# Side-chain replacements in a minibinder against immunity protein Imm1

The target is immunity protein Imm1 from Actinopolyspora.

Target sequence: MTIRAKHFEFEPDSTVTKNLHESTLATGSDVETFLARLLDPNANEAILTHESRPTKQHPLTGRTPPDHSLRIAVAGGYGYAEYTGPGHWCQAVGDPASPEYHTSRSETMRAGNGLSFPTLTRLVTEFLETGELPQLVTWREQADPSVTHPS

Starting binder: MRKYKVKSFERFTELNSEISDASEVFLEIKGDLVYIYLQFEDDDEIYVYVIPESKLKKLDFSKFKKMYELRR

Structure prediction before any mutation:
Amino acid sequence: MTIRAKHFEFEPDSTVTKNLHESTLATGSDVETFLARLLDPNANEAILTHESRPTKQHPLTGRTPPDHSLRIAVAGGYGYAEYTGPGHWCQAVGDPASPEYHTSRSETMRAGNGLSFPTLTRLVTEFLETGELPQLVTWREQADPSVTHPS
Amino acid sequence: MRKYKVKSFERFTELNSEISDASEVFLEIKGDLVYIYLQFEDDDEIYVYVIPESKLKKLDFSKFKKMYELRR
């Protein structure tokens, strides 16, 4: 079983030049190494997909995306996780003191959802082993955002 | 399963920033609304914004030499 992980990293001393990194995680050691890489201040949040899960063809683009994703962000000494998949759009519940975090896609990881790094590592390792929503933590389902027009 | 990640924004500068980072853009025009589909190299999700067609001129698509458009 393997995870495909994608994230951008900014080049040192640049605020505009960034490179896409792709990683394949096959072991718990690979998970540990990858998550440690996200501690780099130049690293953006990562999008993880489990390669054992099915894909679906997107009707507009013809792409065949996976049926799920696990978004991982590391910021301020906390790890944040958002899962989107069949029957789920949810964020892991963590330390009540953890702050709100905004991703590079302007998505909000809600206050109180930050995990310790060891817990984040175990969460991603469970995802590797099962290909399913990790049960290690409590998850809070997100309400669908309303579509609004700026006036 | 969600096919798209539907998003909102407060300022057009935010949406223009997303557009500038996107690898592909698709436009779907339905009546007086434009559905803007964004794809990024790091993410297999399709991000969707909806605006009035009259506001389309506030967006900068200049980096794309070719865009896909569907009008209904």
């Amino acid at each position: 079983m393997t995870i495909r992980a994608k994230h951008f990293e900014f080049e040192p001393d640049s605020t505009v030049t960034k490179n896409l990194h792709e990683s394949t995680l096959a072991t718990g050691s690979d998970v540990e190494t990858f998550l440690a890489r996200l501690l780099d201040p130049n690293a953006n949040e990562a999008i993880l997909t489990h390669e054992s899960r099915p894909t679906k063809q997107h009707p507009l683009t013809g792409r065949t995306p996976p049926d799920h994703s696990l978004r991982i962000a590391v910021a301020g000494g906390y790890g944040y996780a958002e899962y989107t998949g069949p029957g789920h759009w949810c964020q892991a519940v963590g330390d009540p003191a953890s702050p709100e975090y905004h991703t590079s896609r302007s998505e909000t990881m809600r206050a109180g959802n930050g995990l310790s790094f060891p817990t984040l590592t175990r969460l991603v390792t469970e995802f590797l082993e099962t290909g399913e929503l990790p049960q290690l933590v409590t998850w809070r389902e997100q309400a669908d955002p309303s579509v609004t027009h700026p006036s | 399963m969600r096919k798209y990640k539907v998003k909102s924004f407060e300022r057009f500068t935010e949406l223009n920033s997303e557009i500038s980072d996107a690898s592909e853009v698709f436009l779907e025009i339905k009546g007086d609304l434009v559905y803007i589909y964004l794809q990024f190299e790091d993410d297999d999700e399709i991000y969707v914004y909806v605006i009035p067609e009259s506001k389309l001129k506030k967006l900068d698509f200049s980096k794309f030499k070719k865009m896909y458009e569907l009008r209904r």

All structures and binding effects here are computed, and none has been measured.

## The binder's loops and fourth strand

The first mutant combines Glu24→Arg with Tyr47→Glu in the binder, and it underperforms the starting design in silico. Tyr47 normally hydrogen-bonds to target Arg71 and rests against target Arg105, while Glu24 has no stable contact. The model cannot place the mutant reliably. Glutamate may suit arginine in charge yet lack the ring's reach and surface, though Arg24 could also be responsible.

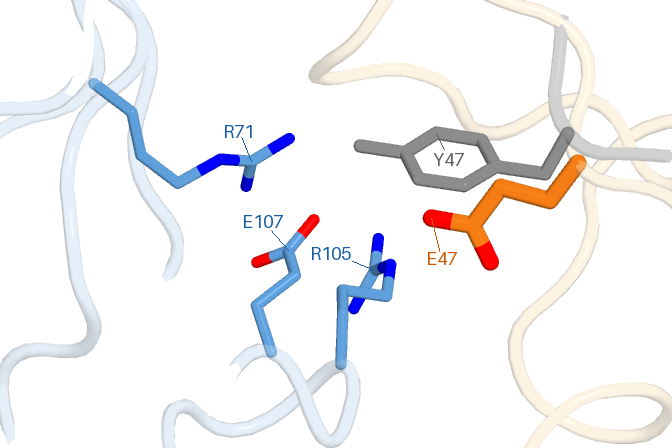
Tyr47→Glu near target Arg71, Arg105 and Glu107, with the old side chain gray, the new one orange and target residues blue. Only one of the repeated predictions is pictured each time, with dashes for its possible hydrogen bonds; a bond that most other predictions lack is treated as absent in the text.

Lys7→His with Glu41→Val is predicted to be harmful. In the baseline, still the starting design, Lys7 hydrogen-bonds to the backbone of target Arg105, and Glu41 grazes target Lys6, Phe8 and Leu20. The mutant's placement is uncertain, but the shorter histidine may not reach that backbone.

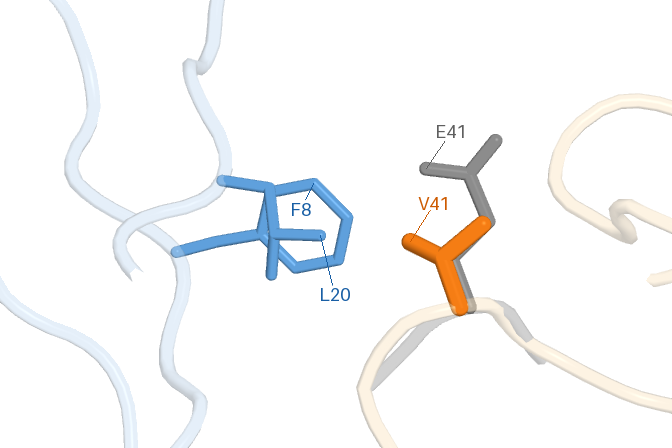
Glu41→Val beside target Phe8 and Leu20.

With Glu24→Gln and Val50→Met, predicted affinity falls sharply. Val50, on the fourth strand, lies against target Val147. No dependable complex emerges, and one possibility is that methionine is too long for this spot.

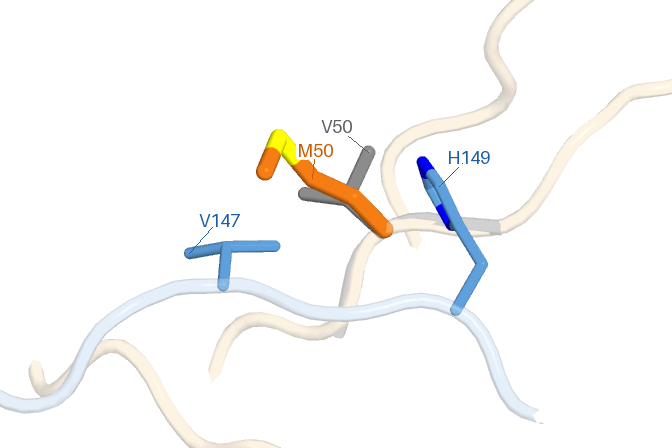
Val50→Met near target Val147 and His149, with the mutant overlaid on the baseline pose.

Asp44→Asn plus Val50→Leu comes out far behind in the prediction. The mutant, whose binding mode is unresolved, removes a negative charge beside target Pro65 and enlarges the side chain facing target Val147. Either could be the problem.

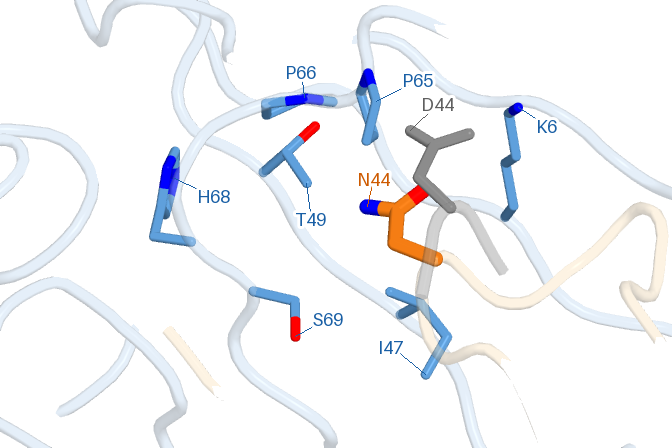
Asp44→Asn among target residues including Ile47, Pro65 and His68.

A mutant carrying Arg2→Tyr and Asp42→Tyr is less likely to bind, by the model. Arg2 leans on target Trp89, and Asp42 touches target Phe8 while forming a salt bridge with target Arg105. Tyrosine cannot supply that charge pairing, which may help explain why the mutant finds no convincing position.

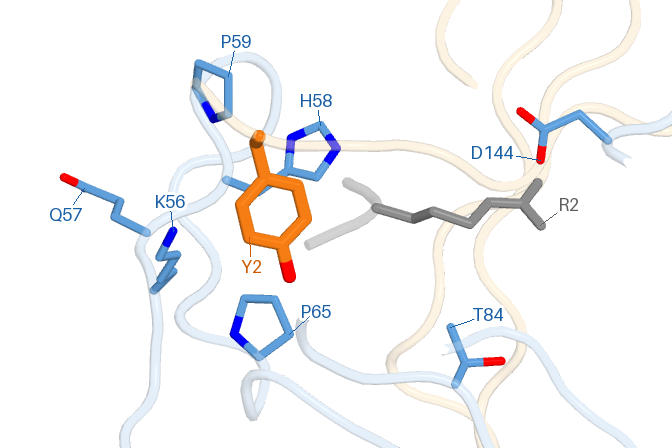
Arg2→Tyr overlaid on the baseline pose, near target residues including His58, Thr84 and Asp144.

Asp43→Val together with Val50→Arg underperforms in silico. Asp43 sits against target Ile47 and forms a salt bridge with target Arg71. Valine gives up the charge, while Arg50 brings a long, charged side chain to a nonpolar contact. Without a trustworthy model of the complex, both remain suspects.

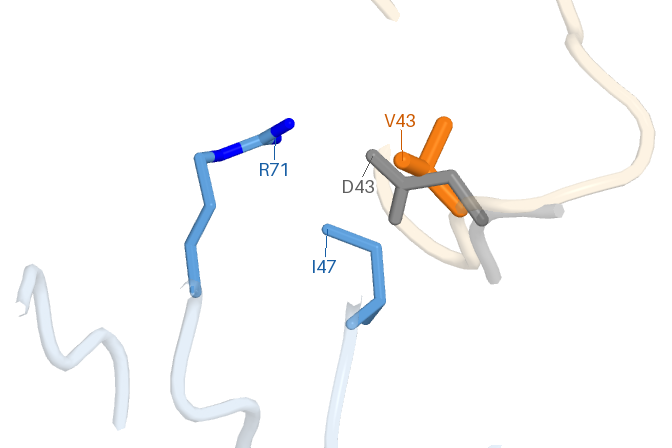
Asp43→Val beside target Ile47 and Arg71.

Predicted affinity drops steeply for Asp42→Thr with Lys55→Glu. Threonine cannot keep Asp42's salt bridge to target Arg105, and glutamate reverses a charge that brushes target Pro150 and Ser151. The docking is again uncertain. Both mutants lacking Asp42 fare badly, suggesting that its charge matters, although neither isolates it.

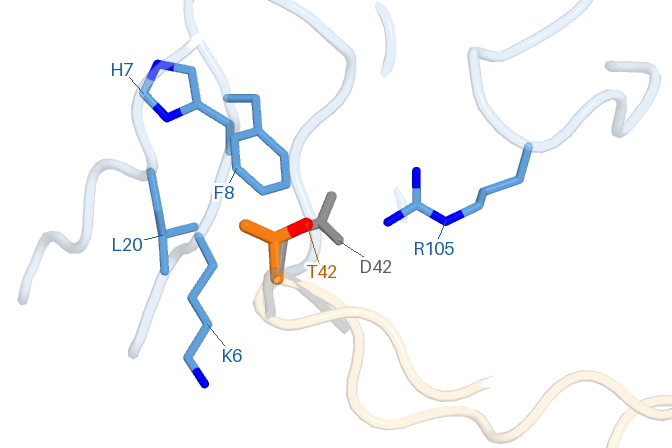
Asp42→Thr overlaid on the baseline pose, near target Phe8, Leu20 and Arg105.

Glu24→Ala with Val50→Asn outperforms the baseline in silico. Position 24 has no stable target contact before or after, whereas position 50 trades its contact with target Val147 for a hydrogen bond to target Thr148. Elsewhere, binder Arg2, Val6 and Ser8 gain contacts with target Thr84, Asp144 and Pro145, respectively. A compact polar side chain may suit this stretch better than methionine, leucine or arginine, but Ala24 could share the credit. Both replacements enter the baseline.

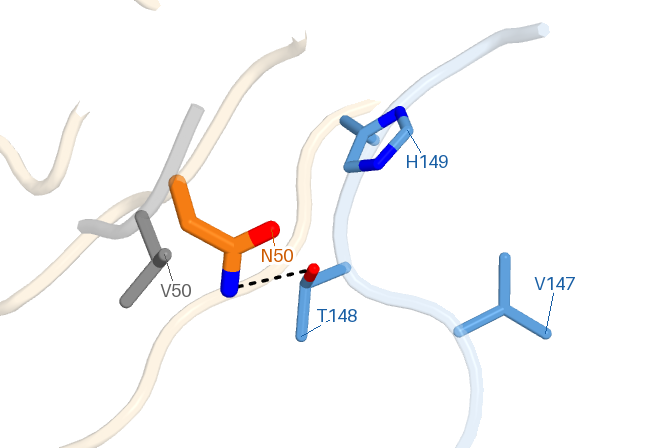
Val50→Asn beside target Val147, Thr148 and His149.

Ile51→Ser alone is predicted to be very harmful. Ile51 only skims target His149, so its contacts do not explain why the model can no longer place the binder. The isoleucine may instead support the binder's own fold.

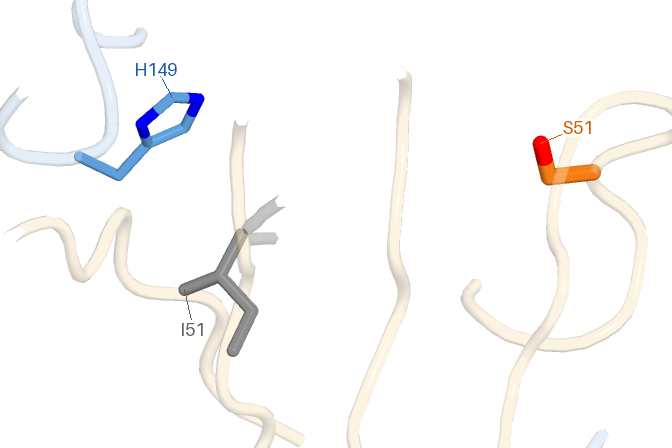
Ile51→Ser near target His149, with the mutant overlaid on the baseline pose.

## Around target Arg105 and the His58 loop

The pair Gln39→Ala and Phe40→Ser leaves the binder much less likely to bind, by the model. Gln39 lies along target Arg63, and Phe40 along target Arg105. Shrinking both probably removes useful surface against the arginines, and no reliable arrangement is found.

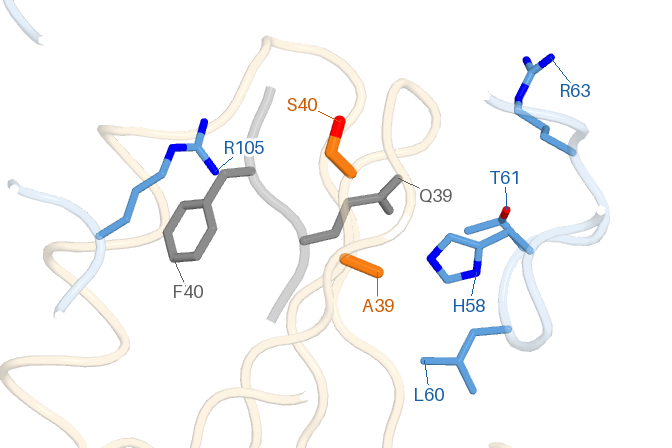
Gln39→Ala and Phe40→Ser with nearby target residues, including Arg63 and Arg105.

Glu18→Gln, in the binder's first helix, comes out behind in the prediction. Glu18 touches target Arg105 and forms a salt bridge with it. Glutamine keeps the contact and hydrogen-bonds to target Ser106 and the backbone of target Ser104, but loses the salt bridge. Binder Glu14 gains a hydrogen bond to target Ser106, while binder Val6 and Ser8 lose contacts with target Asp144, Pro145 and Thr148. In this setting, the new bonds apparently do not cover the losses.

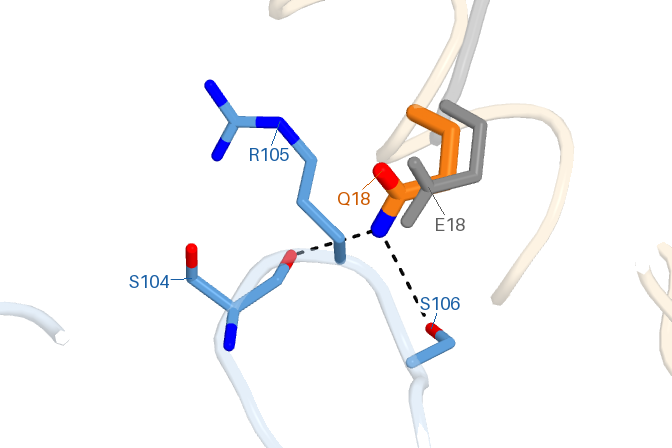
Glu18→Gln beside target Ser104, Arg105 and Ser106.

Predicted affinity rises with Lys3→Phe. The lysine touches target Pro59 and makes a backbone hydrogen bond to target His58. Phenylalanine keeps both and spreads across target Lys56, Gln57 and His58, while binder Tyr4 and Ile46 gain contacts with target Pro59 and Leu60. This single replacement owns the gain, probably because a flat ring covers the loop better than a flexible, charged chain. Phe3 joins the baseline.

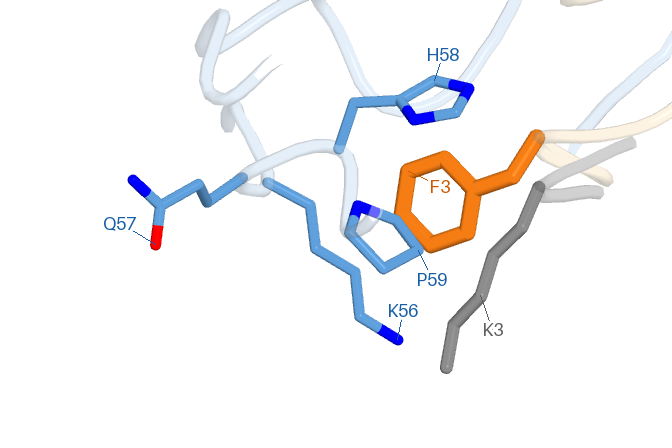
Lys3→Phe against target Lys56, Gln57, His58 and Pro59.

Gln39→Met with Phe40→Tyr underperforms the baseline in silico. Gln39 now only grazes target Thr61 and Arg63, and methionine settles more fully against Thr61. Tyr40 keeps the ring's contact with target Arg105. However, binder Phe3, Tyr4 and Ile46 lose contacts with target Gln57, Pro59 and Leu60, so Met39 may be disturbing the fit along that loop.

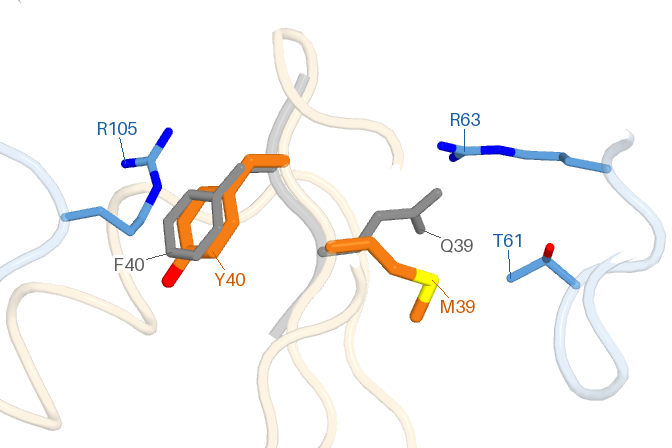
Gln39→Met and Phe40→Tyr near target Thr61, Arg63 and Arg105.

## The binder's first helix and nearby strands

Glu10→Lys with Glu18→Gln is predicted to be strongly harmful. In the baseline, Glu10 lightly touches target Pro150 and Glu18 rests on target Arg105. The mutant has no well-defined placement. Its more positive charge may be unwelcome near the arginine, but the contacts do not settle the cause.

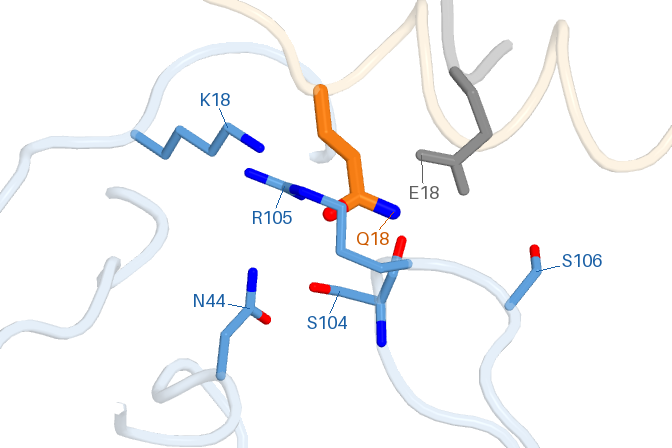
Glu18→Gln overlaid on the baseline pose, near target residues including Ser104, Arg105 and Ser106.

Glu18→Gln by itself, now on the baseline containing Phe3, comes out far behind in the prediction. The binder shifts, and Gln18 makes only glancing contact with target Arg105 and Ser106. Binder Phe26 picks up target Thr61, but Phe3 loses target Gln57, and Val6 loses target Asp144 and Pro145. The replacement seems to unsettle distant parts of the interface.

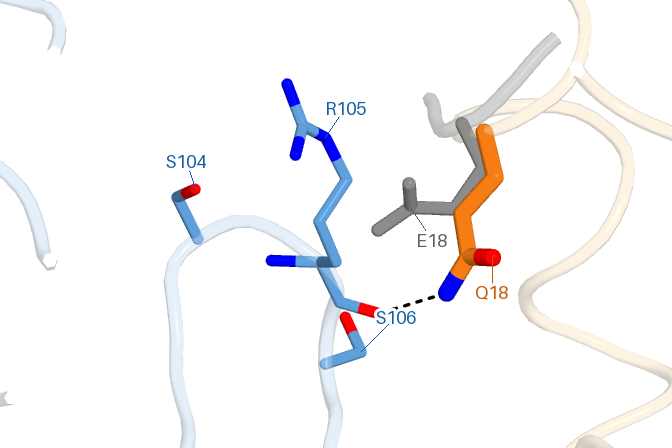
Glu18→Gln near target Ser104, Arg105 and Ser106.

For Val6→Tyr with Gln39→Met, predicted affinity falls a long way. Val6 fits against target Asp144 and Pro145, whereas tyrosine only brushes Pro145, perhaps because it is too bulky to sit there. Met39 again rests on target Thr61, and binder Ile46 loses its own contact with that residue. Either replacement could contribute.

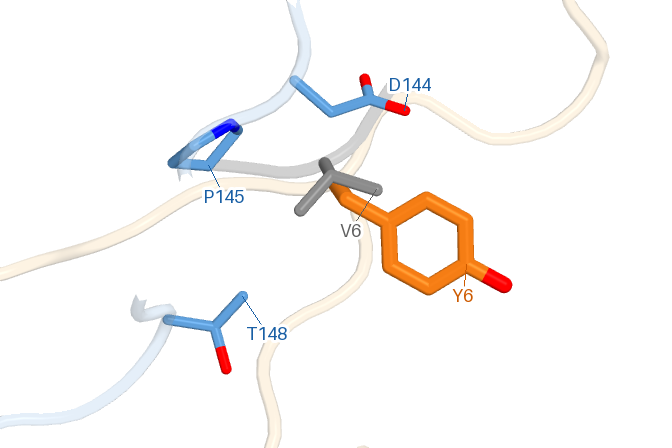
Val6→Tyr beside target Asp144, Pro145 and Thr148.

Glu18→Gln combined with Phe40→Tyr is more likely to bind than the baseline, by the model. Gln18 keeps the contact with target Arg105 and adds hydrogen bonds to Arg105, Ser106 and the backbone of Ser104. Tyr40 lies against Arg105 as phenylalanine did. Binder Lys7 gains a salt bridge to target Glu107, while binder Tyr47 loses its hydrogen bond to that residue.

Since Gln18 alone does much worse on the same baseline, Tyr40 makes the difference in this pairing. It may help hold Arg105 where the glutamine can engage it, though Tyr40 is never tested alone. Both replacements are kept.

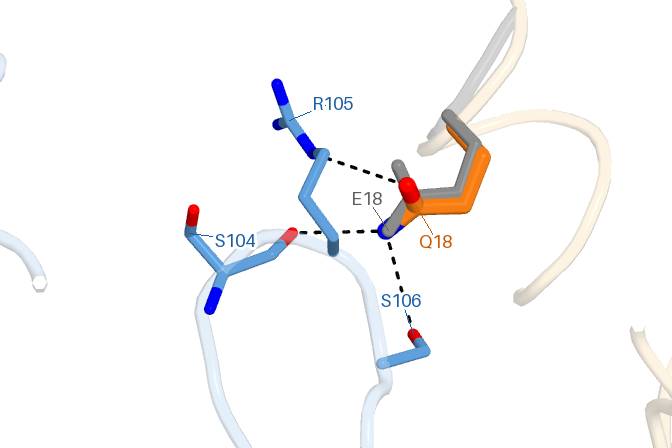
Glu18→Gln alongside target Ser104, Arg105 and Ser106.

## The interface as a whole

That last mutant is the best design overall, carrying Lys3→Phe, Glu18→Gln, Glu24→Ala, Phe40→Tyr and Val50→Asn. It far outperforms the starting design in silico, and its interface is modelled with confidence.

Final binder: MRFYKVKSFERFTELNSQISDASAVFLEIKGDLVYIYLQYEDDDEIYVYNIPESKLKKLDFSKFKKMYELRR

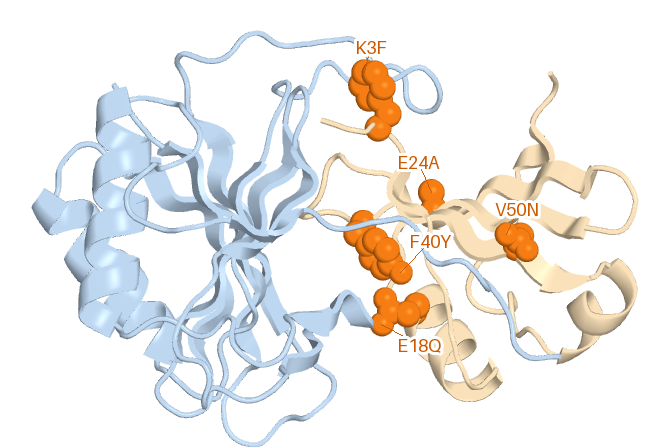
The final complex, with the target pale blue, the binder pale orange and side chains that differ from the start shown as orange spheres.

The predictions favor broad aromatic and nonpolar coverage of the target loop from Lys56 to Thr61. Binder Phe3 has the clearest support, with Tyr4, Phe26, Tyr37 and Ile46 completing the surface.

Around the target's arginines, they favor rings alongside acidic and hydrogen-bonding groups. Binder Tyr40, Tyr47 and Gln18 surround target Arg105, and binder Asp21, Asp43 and Asp44 pair with target Arg105, Arg71 and Arg63, respectively. Binder Asp42 also looks worth keeping, although in the final model it touches target Phe8 without its earlier salt bridge. The target's acidic Glu82 and Glu107 are met by binder Lys5, with Lys7 also reaching Glu107.

Along the target's C-terminal tail, the model prefers compact side chains at binder positions 6 and 50: valine against target Asp144 and Pro145, and asparagine bonding to target Thr148. Binder Phe9 and Phe12 cover target Pro150.

The predictions argue against Gln18 without Tyr40, and against serine in place of Ile51. With less certainty, because these come only from paired replacements, they also disfavor larger side chains at 6 or 50, methionine at 39, removing the rings at 40 or 47, and neutralizing the aspartates at 42 to 44.